# Fitting a minibinder to a hemerythrin surface

How can a binder cover an oily patch while also satisfying the charges around it? That is the problem posed by this hemerythrin from a Gammaproteobacteria bacterium, where hydrophobic side chains from helices and a loop lie beside acidic and basic ones.

Target sequence: MPLVEWTDELVVGVPAIDNAHREFVDLLNALPEAPPEEFRRLFARLAEHTREHFAEEEQLMERSAFPVTAVHKAEHERVLAELEEVLQQLERDDIEGAREYVREQLSAWFVLHRNTMDYVTAVHIQRTLG

Starting binder, 93 residues: QSPMELMQLVLNDADLSPEIEKLVLEKLPILDEKFKEIMKKYPKEEAMKESIKLVNDVAEEVNKYASEKDKEEVKLTSLQVIMIFLVYIRKYL

The predicted pose of the binder on its target:
């Protein structure tokens, strides 16, 4: 069963963001049932993908002069720090702690973040750069 | 930057009719005061839920007077205010 079901309601209308969100959701949904070595590999891929996505989104925010860019970046920095902590848990073989983080925290965070921060950011980008 | 300063930046960028802009401007001090009360009263998870409810309740009140065009801008404004409050909660609570 997927943690996040991809529907058209998740599309924000900026292709770079939508493509990155689709990849994130695919990785997120593959993680809960992955065997330990596959979990480790997929989570590292999710963390790298997330870092790349945040950097691209931040460039778009800066180019579009989004009023609350600093607020959005602060949330990105917080999440990247969490992902790094989970990578350290995985180095210590705490696979079940990492599964719980993905299932309970990361999935819920994605939905709320997309529905609030990413949605309004995408509208602003379309109005100014599109 | 304080929540009040950030909300002002959001309002300055919004494409609202003058009447709705004035109404929203009048609500900002109320939002700021009630947000501070939420931060004192509730732990993190409840504070986030209460803050979303607060912003949505204020948006609903404003929308009683808003055209359909203004309602779209009120929605975008409210989401940015929610963003400000949630990030502030996660940072300080």
């Amino acid at each position: 069963m997927p943690l996040v079901e991809w529907t058209d309601e998740l599309v924000v209308g900026v292709p770079a963001i939508d493509n990155a969100h689709r990849e994130f959701v695919d990785l997120l949904n593959a993680l809960p049932e992955a065997p330990p070595e596959e979990f480790r590999r997929l989570f590292a891929r999710l963390a790298e993908h997330t870092r790349e996505h945040f950097a691209e989104e931040e460039q778009l925010m800066e180019r579009s002069a989004f009023p609350v860019t600093a607020v959005h970046k602060a949330e990105h920095e917080r999440v990247l720090a969490e992902l790094e902590e989970v990578l350290q848990q995985l180095e210590r073989d705490d696979i079940e702690g990492a599964r719980e983080y993905v299932r309970e925290q990361l999935s819920a965070w994605f939905v709320l973040h997309r529905n609030t921060m990413d949605y309004v950011t995408a509208v602003h980008i379309q109005r100014t750069l599109g | 930057q304080s929540p009040m300063e950030l909300m002002q930046l959001v309002l300055n960028d919004a494409d609202l009719s003058p009447e709705i802009e004035k109404l929203v401007l009048e609500k900002l001090p109320i939002l700021d005061e009630k947000f501070k009360e939420i931060m004192k009263k509730y732990p993190k998870e409840e504070a986030m839920k209460e803050s979303i409810k607060l912003v949505n309740d204020v948006a609903e009140e404003v929308n009683k007077y808003a055209s359909e065009k203004d309602k779209e801008e009120v929605k975008l404004t409210s989401l940015q205010v929610i963003m400000i409050f949630l990030v502030y909660i996660r940072k300080y609570l």

All structures and binding outcomes here are computed, not measured. The starting minibinder meets the target mainly through helix 4, with help from helix 1. Every edit is to the binder, and each variant is compared with the parent sequence, meaning the best design so far.

## 1. R90M

Binder R90, on helix 4, forms a salt bridge with target E75 and lies against the like-charged R78. Does R90M help, hurt or make no difference?

Prediction: It hurts badly. The variant cannot be placed reliably on the target, so its contacts are unknown. Methionine may fail because it offers this charged pair no polar partner.

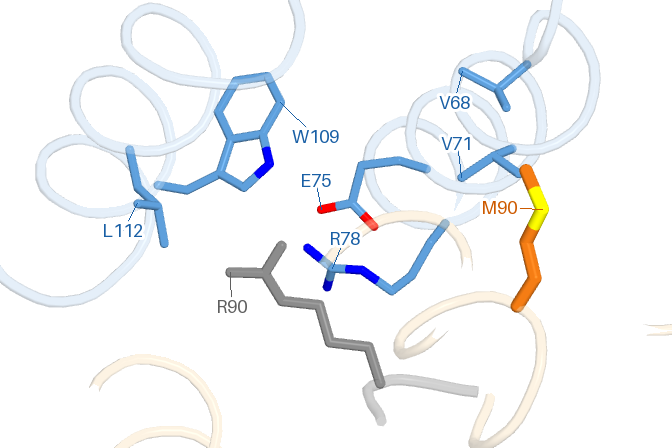
R90M laid onto the parent's pose near target E75 and R78, with the old side chain gray, the new one orange and target residues blue. The close-ups each come from a single predicted structure, whose polar contacts are dashed; the description keeps to bonds found in a majority of the models.

## 2. R90D

R90D reverses the charge facing target E75 and R78. Is this a better, worse or equivalent binder?

Prediction: Far worse. D90 forms a salt bridge with R78 but sits near the negative E75, and binder L86 loses target L112. The repulsion and lost packing probably outweigh the new bridge.

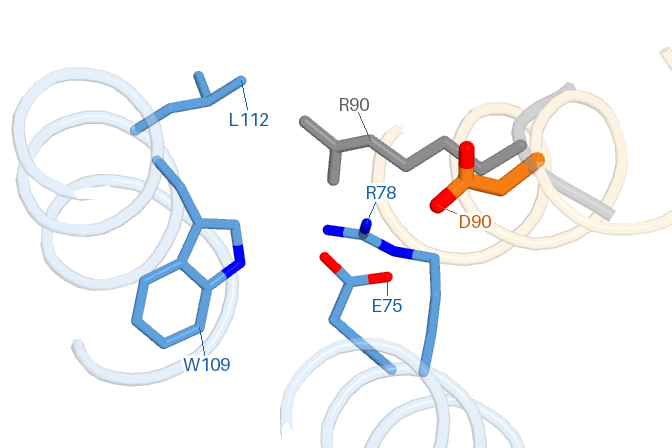
R90D beside target E75, R78, W109 and L112.

## 3. V10Q/L79F

Binder V10, on helix 1, grazes target V68, while L79, on helix 4, rests against T116 and Y119. How does V10Q/L79F affect binding?

Prediction: Very negatively. No dependable pose emerges. A polar amide near valine or a bulky ring at 79 could be responsible, but the two cannot be separated.

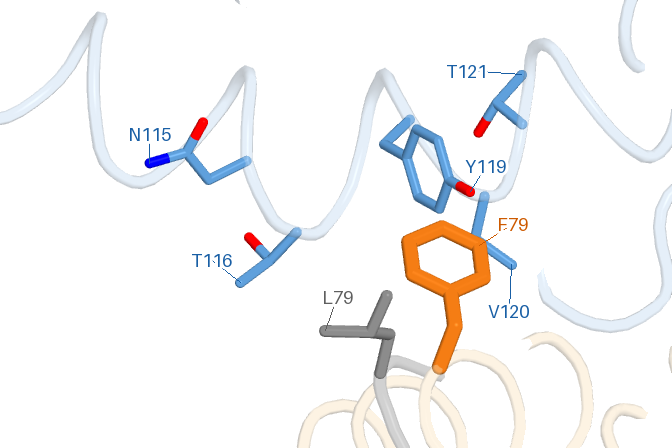
L79F laid onto the parent's pose near target T116, Y119 and V120.

## 4. Q80M

Binder Q80, on helix 4, lies against target F66, V68 and V120. Does the Q80M variant bind more tightly?

Prediction: Yes, more tightly. M80 keeps those partners and adds P67. Binder I82 gains target T116, although M83 loses V68. In this setting, a flexible nonpolar chain probably suits the oily patch better than an amide. Q80M enters the parent sequence.

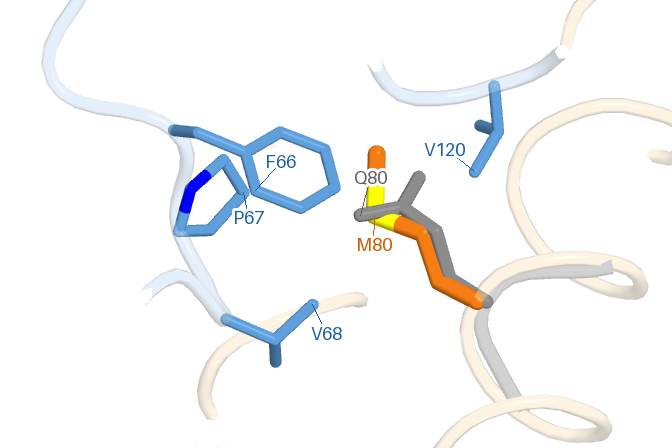
Q80M among target F66, P67, V68 and V120.

## 5. L79M

Binder L79 now touches target T116, Y119 and V120. Would choosing L79M give you a better binder?

Prediction: No, a worse one. M79 keeps Y119 and V120 but loses T116, suggesting that branched leucine fills this spot better.

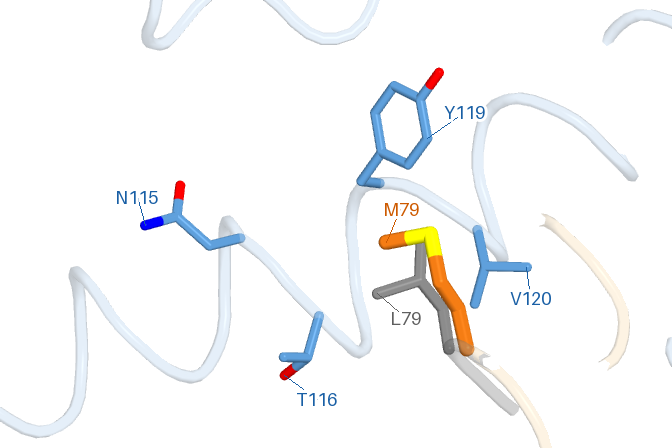
L79M near target T116, Y119 and V120.

## 6. L86S

Binder L86, on helix 4, nestles against target L112. What does L86S do to the thermodynamic favourability of binding?

Prediction: It goes down. S86 only brushes target M117, and binder L76, I82 and V87 lose V120, T116 and M117 respectively. Removing the leucine seems to loosen packing along the helix.

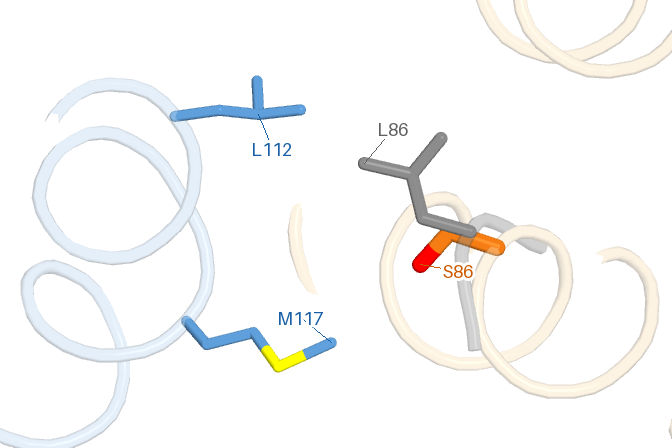
L86S near target L112 and M117.

## 7. M83Y

Binder M83, midway along the contact face of helix 4, reaches target F66, V71, H72 and M117. Is M83Y helpful, harmful or neutral?

Prediction: Harmful. Y83 hydrogen-bonds to target H113 and gains E75 and T116, but leaves F66 and H72. Binder M80 also loses P67 and V68. The rigid ring probably disturbs more packing than its hydrogen bond repays.

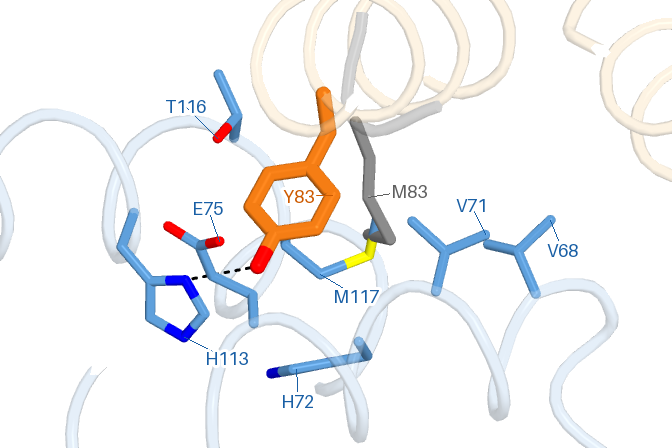
M83Y among target V71, H72, E75, H113, T116 and M117.

## 8. E73M

Binder E73, early in helix 4, forms a salt bridge with target R127. Is the E73M binder better, worse or equivalent?

Prediction: Worse. M73 hardly reaches R127, and the lost charge pairing is the likely cost.

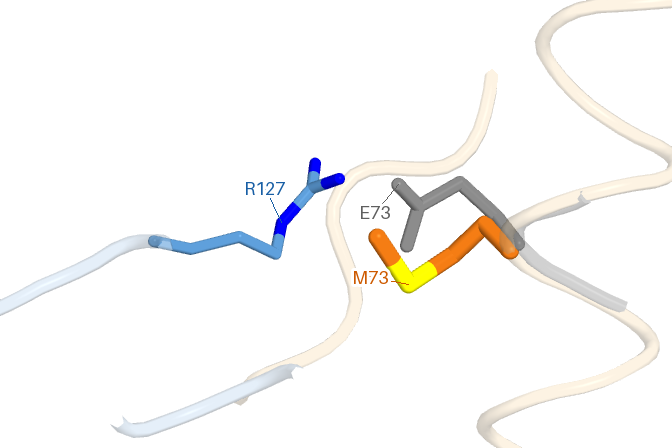
E73M beside target R127.

## 9. K75L

Binder K75, on helix 4, only skims target Y119. How is binding affected by K75L?

Prediction: It isn't, really. L75 makes no lasting target contact, so leucine apparently neither adds nor removes much. The parent sequence keeps K75.

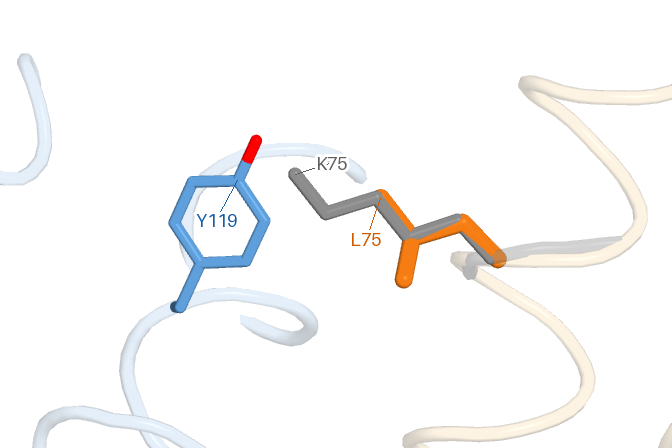
K75L near target Y119.

## 10. L76E/V87H

On helix 4, binder L76 covers target V120 and V123, and V87 meets V71 and M117. Does L76E/V87H tighten binding?

Prediction: No, binding is far weaker. E76 gains a salt bridge with R127 but loses V120, while H87 loses M117. Binder L79 and M83 also change partners. Polar groups on hydrophobic surfaces are a plausible cause, though neither edit can be blamed alone.

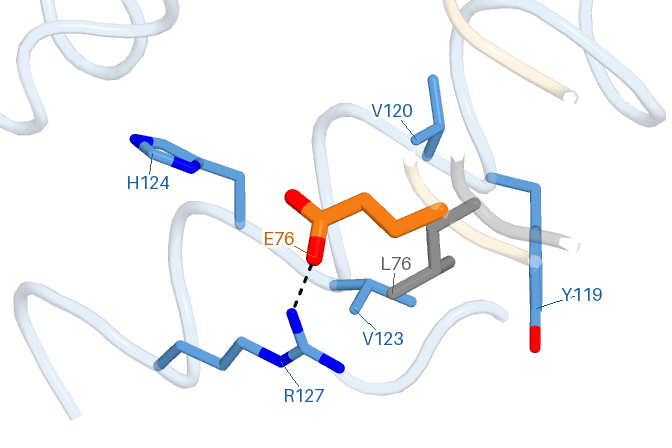
L76E near target V120, V123 and R127.

## 11. M80L

Binder M80 spans target F66, P67, V68 and V120. Would M80L give you an improved binder?

Prediction: No, a poorer one. L80 loses P67 and V68, and binder M83 loses H72. Leucine seems to keep the bulk without methionine's reach toward the loop.

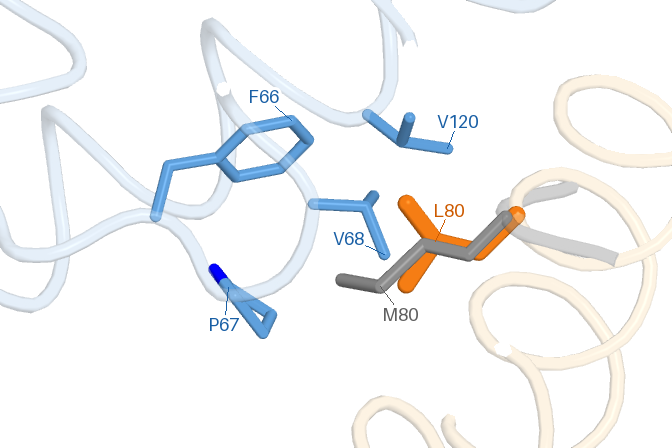
M80L near target F66, P67, V68 and V120.

## 12. R90V

Binder R90 still pairs with target E75 and lies alongside R78. Does R90V make binding more or less favourable?

Prediction: Less favourable. V90 touches R78 but loses E75. Like methionine, valine probably leaves these charges without a polar partner.

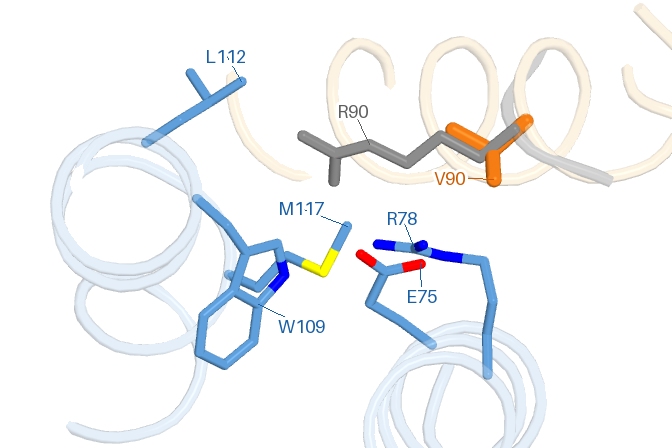
R90V near target E75, R78 and L112.

## 13. L6M

Binder L6, on helix 1, sits against target V71. Does L6M help, hurt or change nothing?

Prediction: It hurts. M6 keeps V71, and binder M83 even regains V68, so the contacts do not explain the decline.

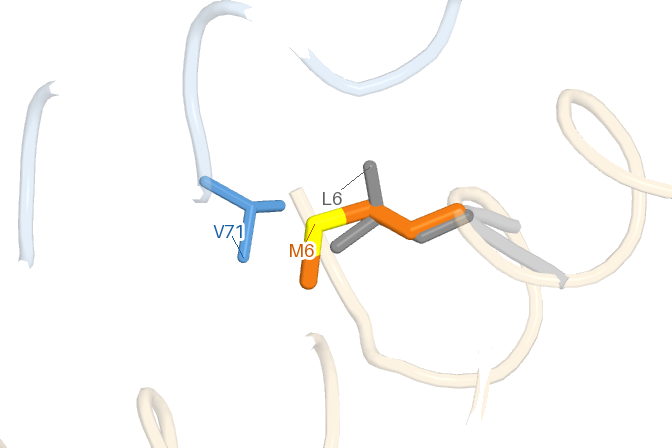
L6M beside target V71.

## 14. I52L/I82S

Binder I52, on helix 3, lightly touches target L112, and I82, on helix 4, leans on T116. Is I52L/I82S better, worse or equivalent?

Prediction: Worse. L52 remains marginal and S82 has no stable target contact, although binder M83 regains V68. Lost packing at 82 may be the cause, but neither edit is tested alone.

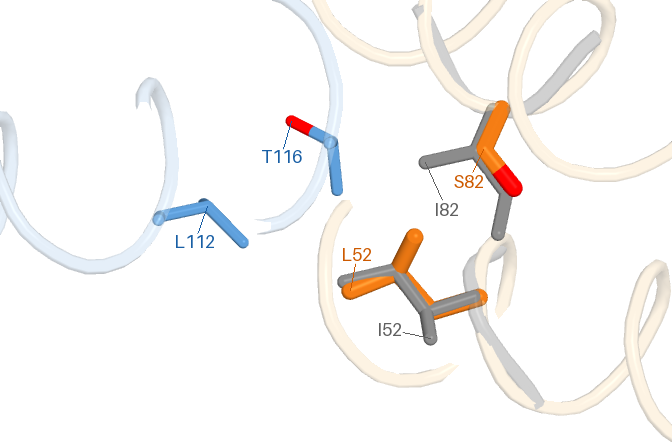
I52L/I82S near target L112 and T116.

## 15. R90H

Binder R90 is attracted to target E75 while sitting near the positive R78. How does R90H affect binding?

Prediction: Positively. H90 gives up the salt bridge, but lies against R78 and hydrogen-bonds to it. Binder M83 regains V68, while V87 loses M117. Histidine, usually neutral, probably supplies a polar partner without repelling either charge. R90H joins Q80M in the parent sequence.

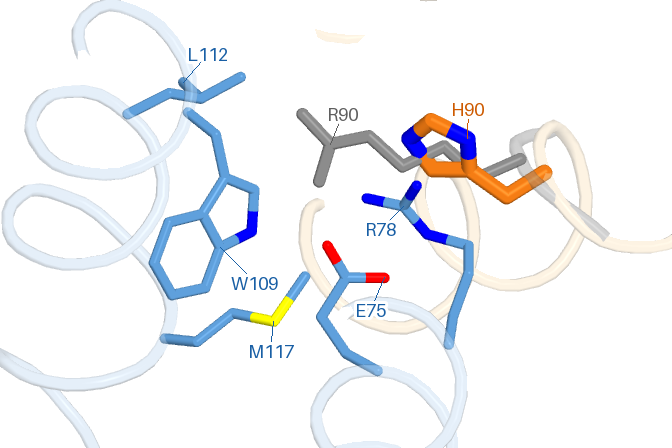
R90H beside target E75, R78 and L112.

## 16. K75H/L76F

Binder K75 grazes target Y119, and L76 covers V120 and V123. Does the K75H/L76F variant bind more tightly?

Prediction: No, far more weakly. H75 stays marginal, while F76 extends to H124 and R127. Binder V87 regains M117, but L79 loses T116 and M80 loses V68. The pair may shift the helix out of its best fit.

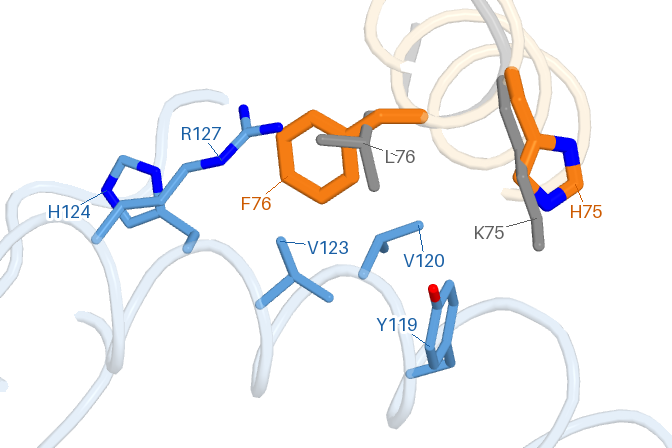
K75H/L76F near target Y119, V120, V123, H124 and R127.

## 17. L76F

L76F alone replaces the leucine over target V120 and V123. Would this give you a better binder?

Prediction: No, a worse one. F76 again adds H124 and R127, while binder M83 loses V68. The ring may be hard to accommodate in this parent sequence. The decline is smaller than in variant 16, suggesting that K75H adds a penalty there.

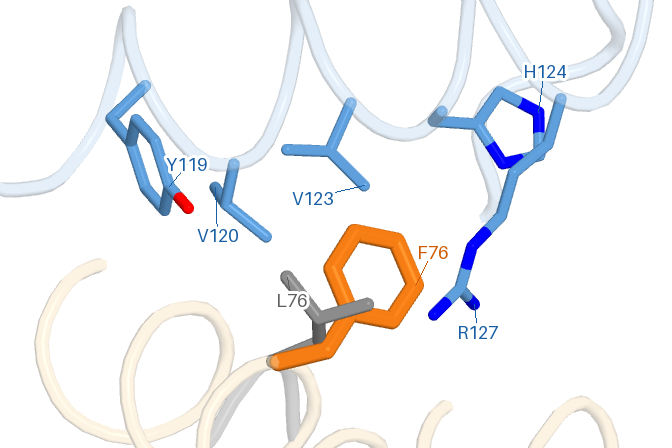
L76F near target V120, V123, H124 and R127.

## 18. M80Q/H90K

Binder M80 covers target F66, P67, V68 and V120, and H90 hydrogen-bonds to R78. What does M80Q/H90K do to the favourability of binding?

Prediction: It goes down. Q80 loses P67, and K90 restores both the E75 salt bridge and the repulsion with R78. Binder L79 loses V120 and I82 loses T116. This largely undoes the earlier gains in chemistry, though each edit's share is unknown.

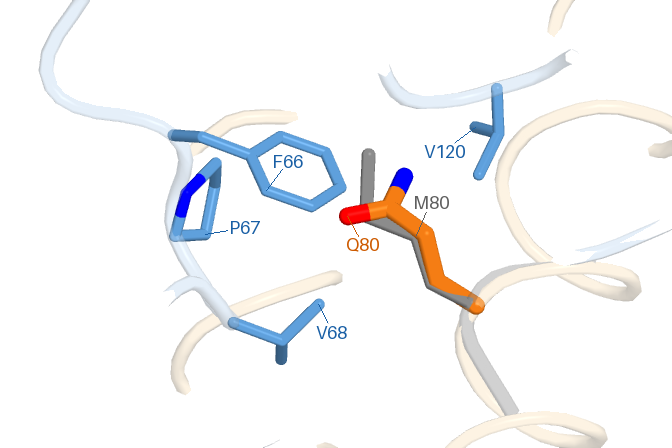
M80Q near target F66, P67, V68 and V120.

## 19. L76F/M80G

Binder L76 touches target V120 and V123. One helical turn away, M80 meets F66, P67, V68 and V120. Does L76F/M80G help, hurt or leave binding unchanged?

Prediction: It helps. F76 stays on V120 and V123, and G80 only brushes V120. Binder L79 loses V120 and I84 loses V68, but helix 1 gains ground: L9 and V10 settle against V68, and D13 hydrogen-bonds to target H124.

Since L76F alone is unfavourable in the same parent sequence, glycine makes the difference, perhaps by freeing room for the ring and letting helix 1 approach. M80G is not tested alone, so it may or may not need F76. Both edits are kept.

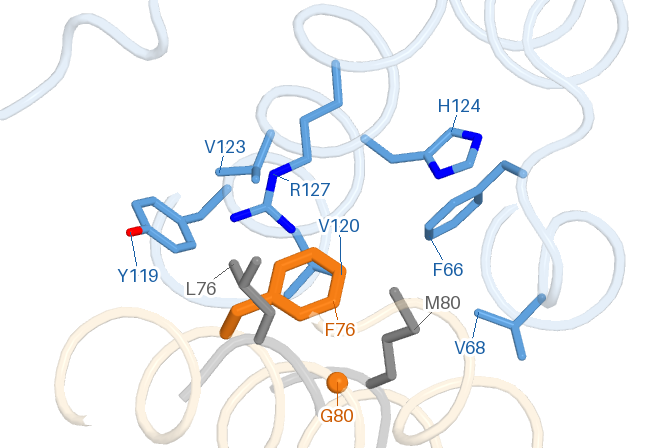
L76F/M80G near target F66, V68, V120, V123 and H124.

## What the predictions favor

The best design overall is variant 19, which differs from the start by L76F/Q80G/R90H. It has a confidently modelled interface and is predicted to bind far better than the starting binder.

Final sequence: QSPMELMQLVLNDADLSPEIEKLVLEKLPILDEKFKEIMKKYPKEEAMKESIKLVNDVAEEVNKYASEKDKEEVKFTSLGVIMIFLVYIHKYL

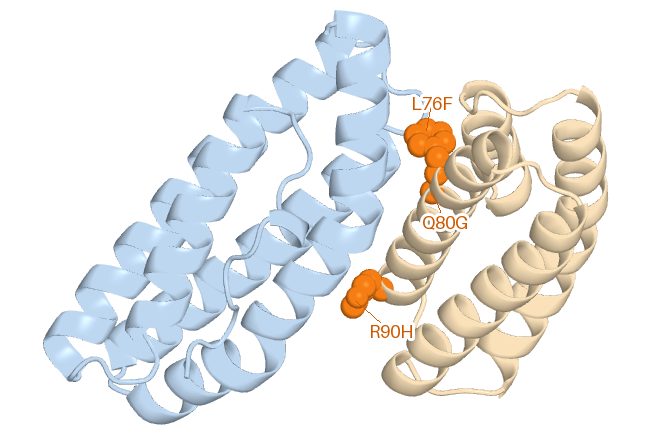
The final complex, with the target pale blue, the binder pale orange and side chains that differ from the start as orange spheres.

The predictions favor a hydrophobic face on helix 4. Flexible M83 sits among target F66, V68, V71, H72 and M117, flanked by binder L79 on T116 and Y119, I82 on T116, L86 on L112, and V87 on V71 and M117. From helix 1, L6, L9 and V10 cover target V68, with L6 also on V71.

Binder positions 76 and 80 are best chosen together. With leucine at 76, methionine at 80 is favored over glutamine or leucine. Phenylalanine with glycine does better still.

At the edges, the predictions favor specific polar partners: binder E73 for target R127, and a neutral hydrogen-bonding side chain, H90, for R78. Binder D13 also pairs with target H124 in the final model.

They disfavor acidic or purely hydrophobic side chains at binder position 90, tyrosine at 83, methionine at 6, 73 or 79, and polar replacements along the hydrophobic face. A new salt bridge or hydrogen bond is a poor trade when it costs the surrounding packing.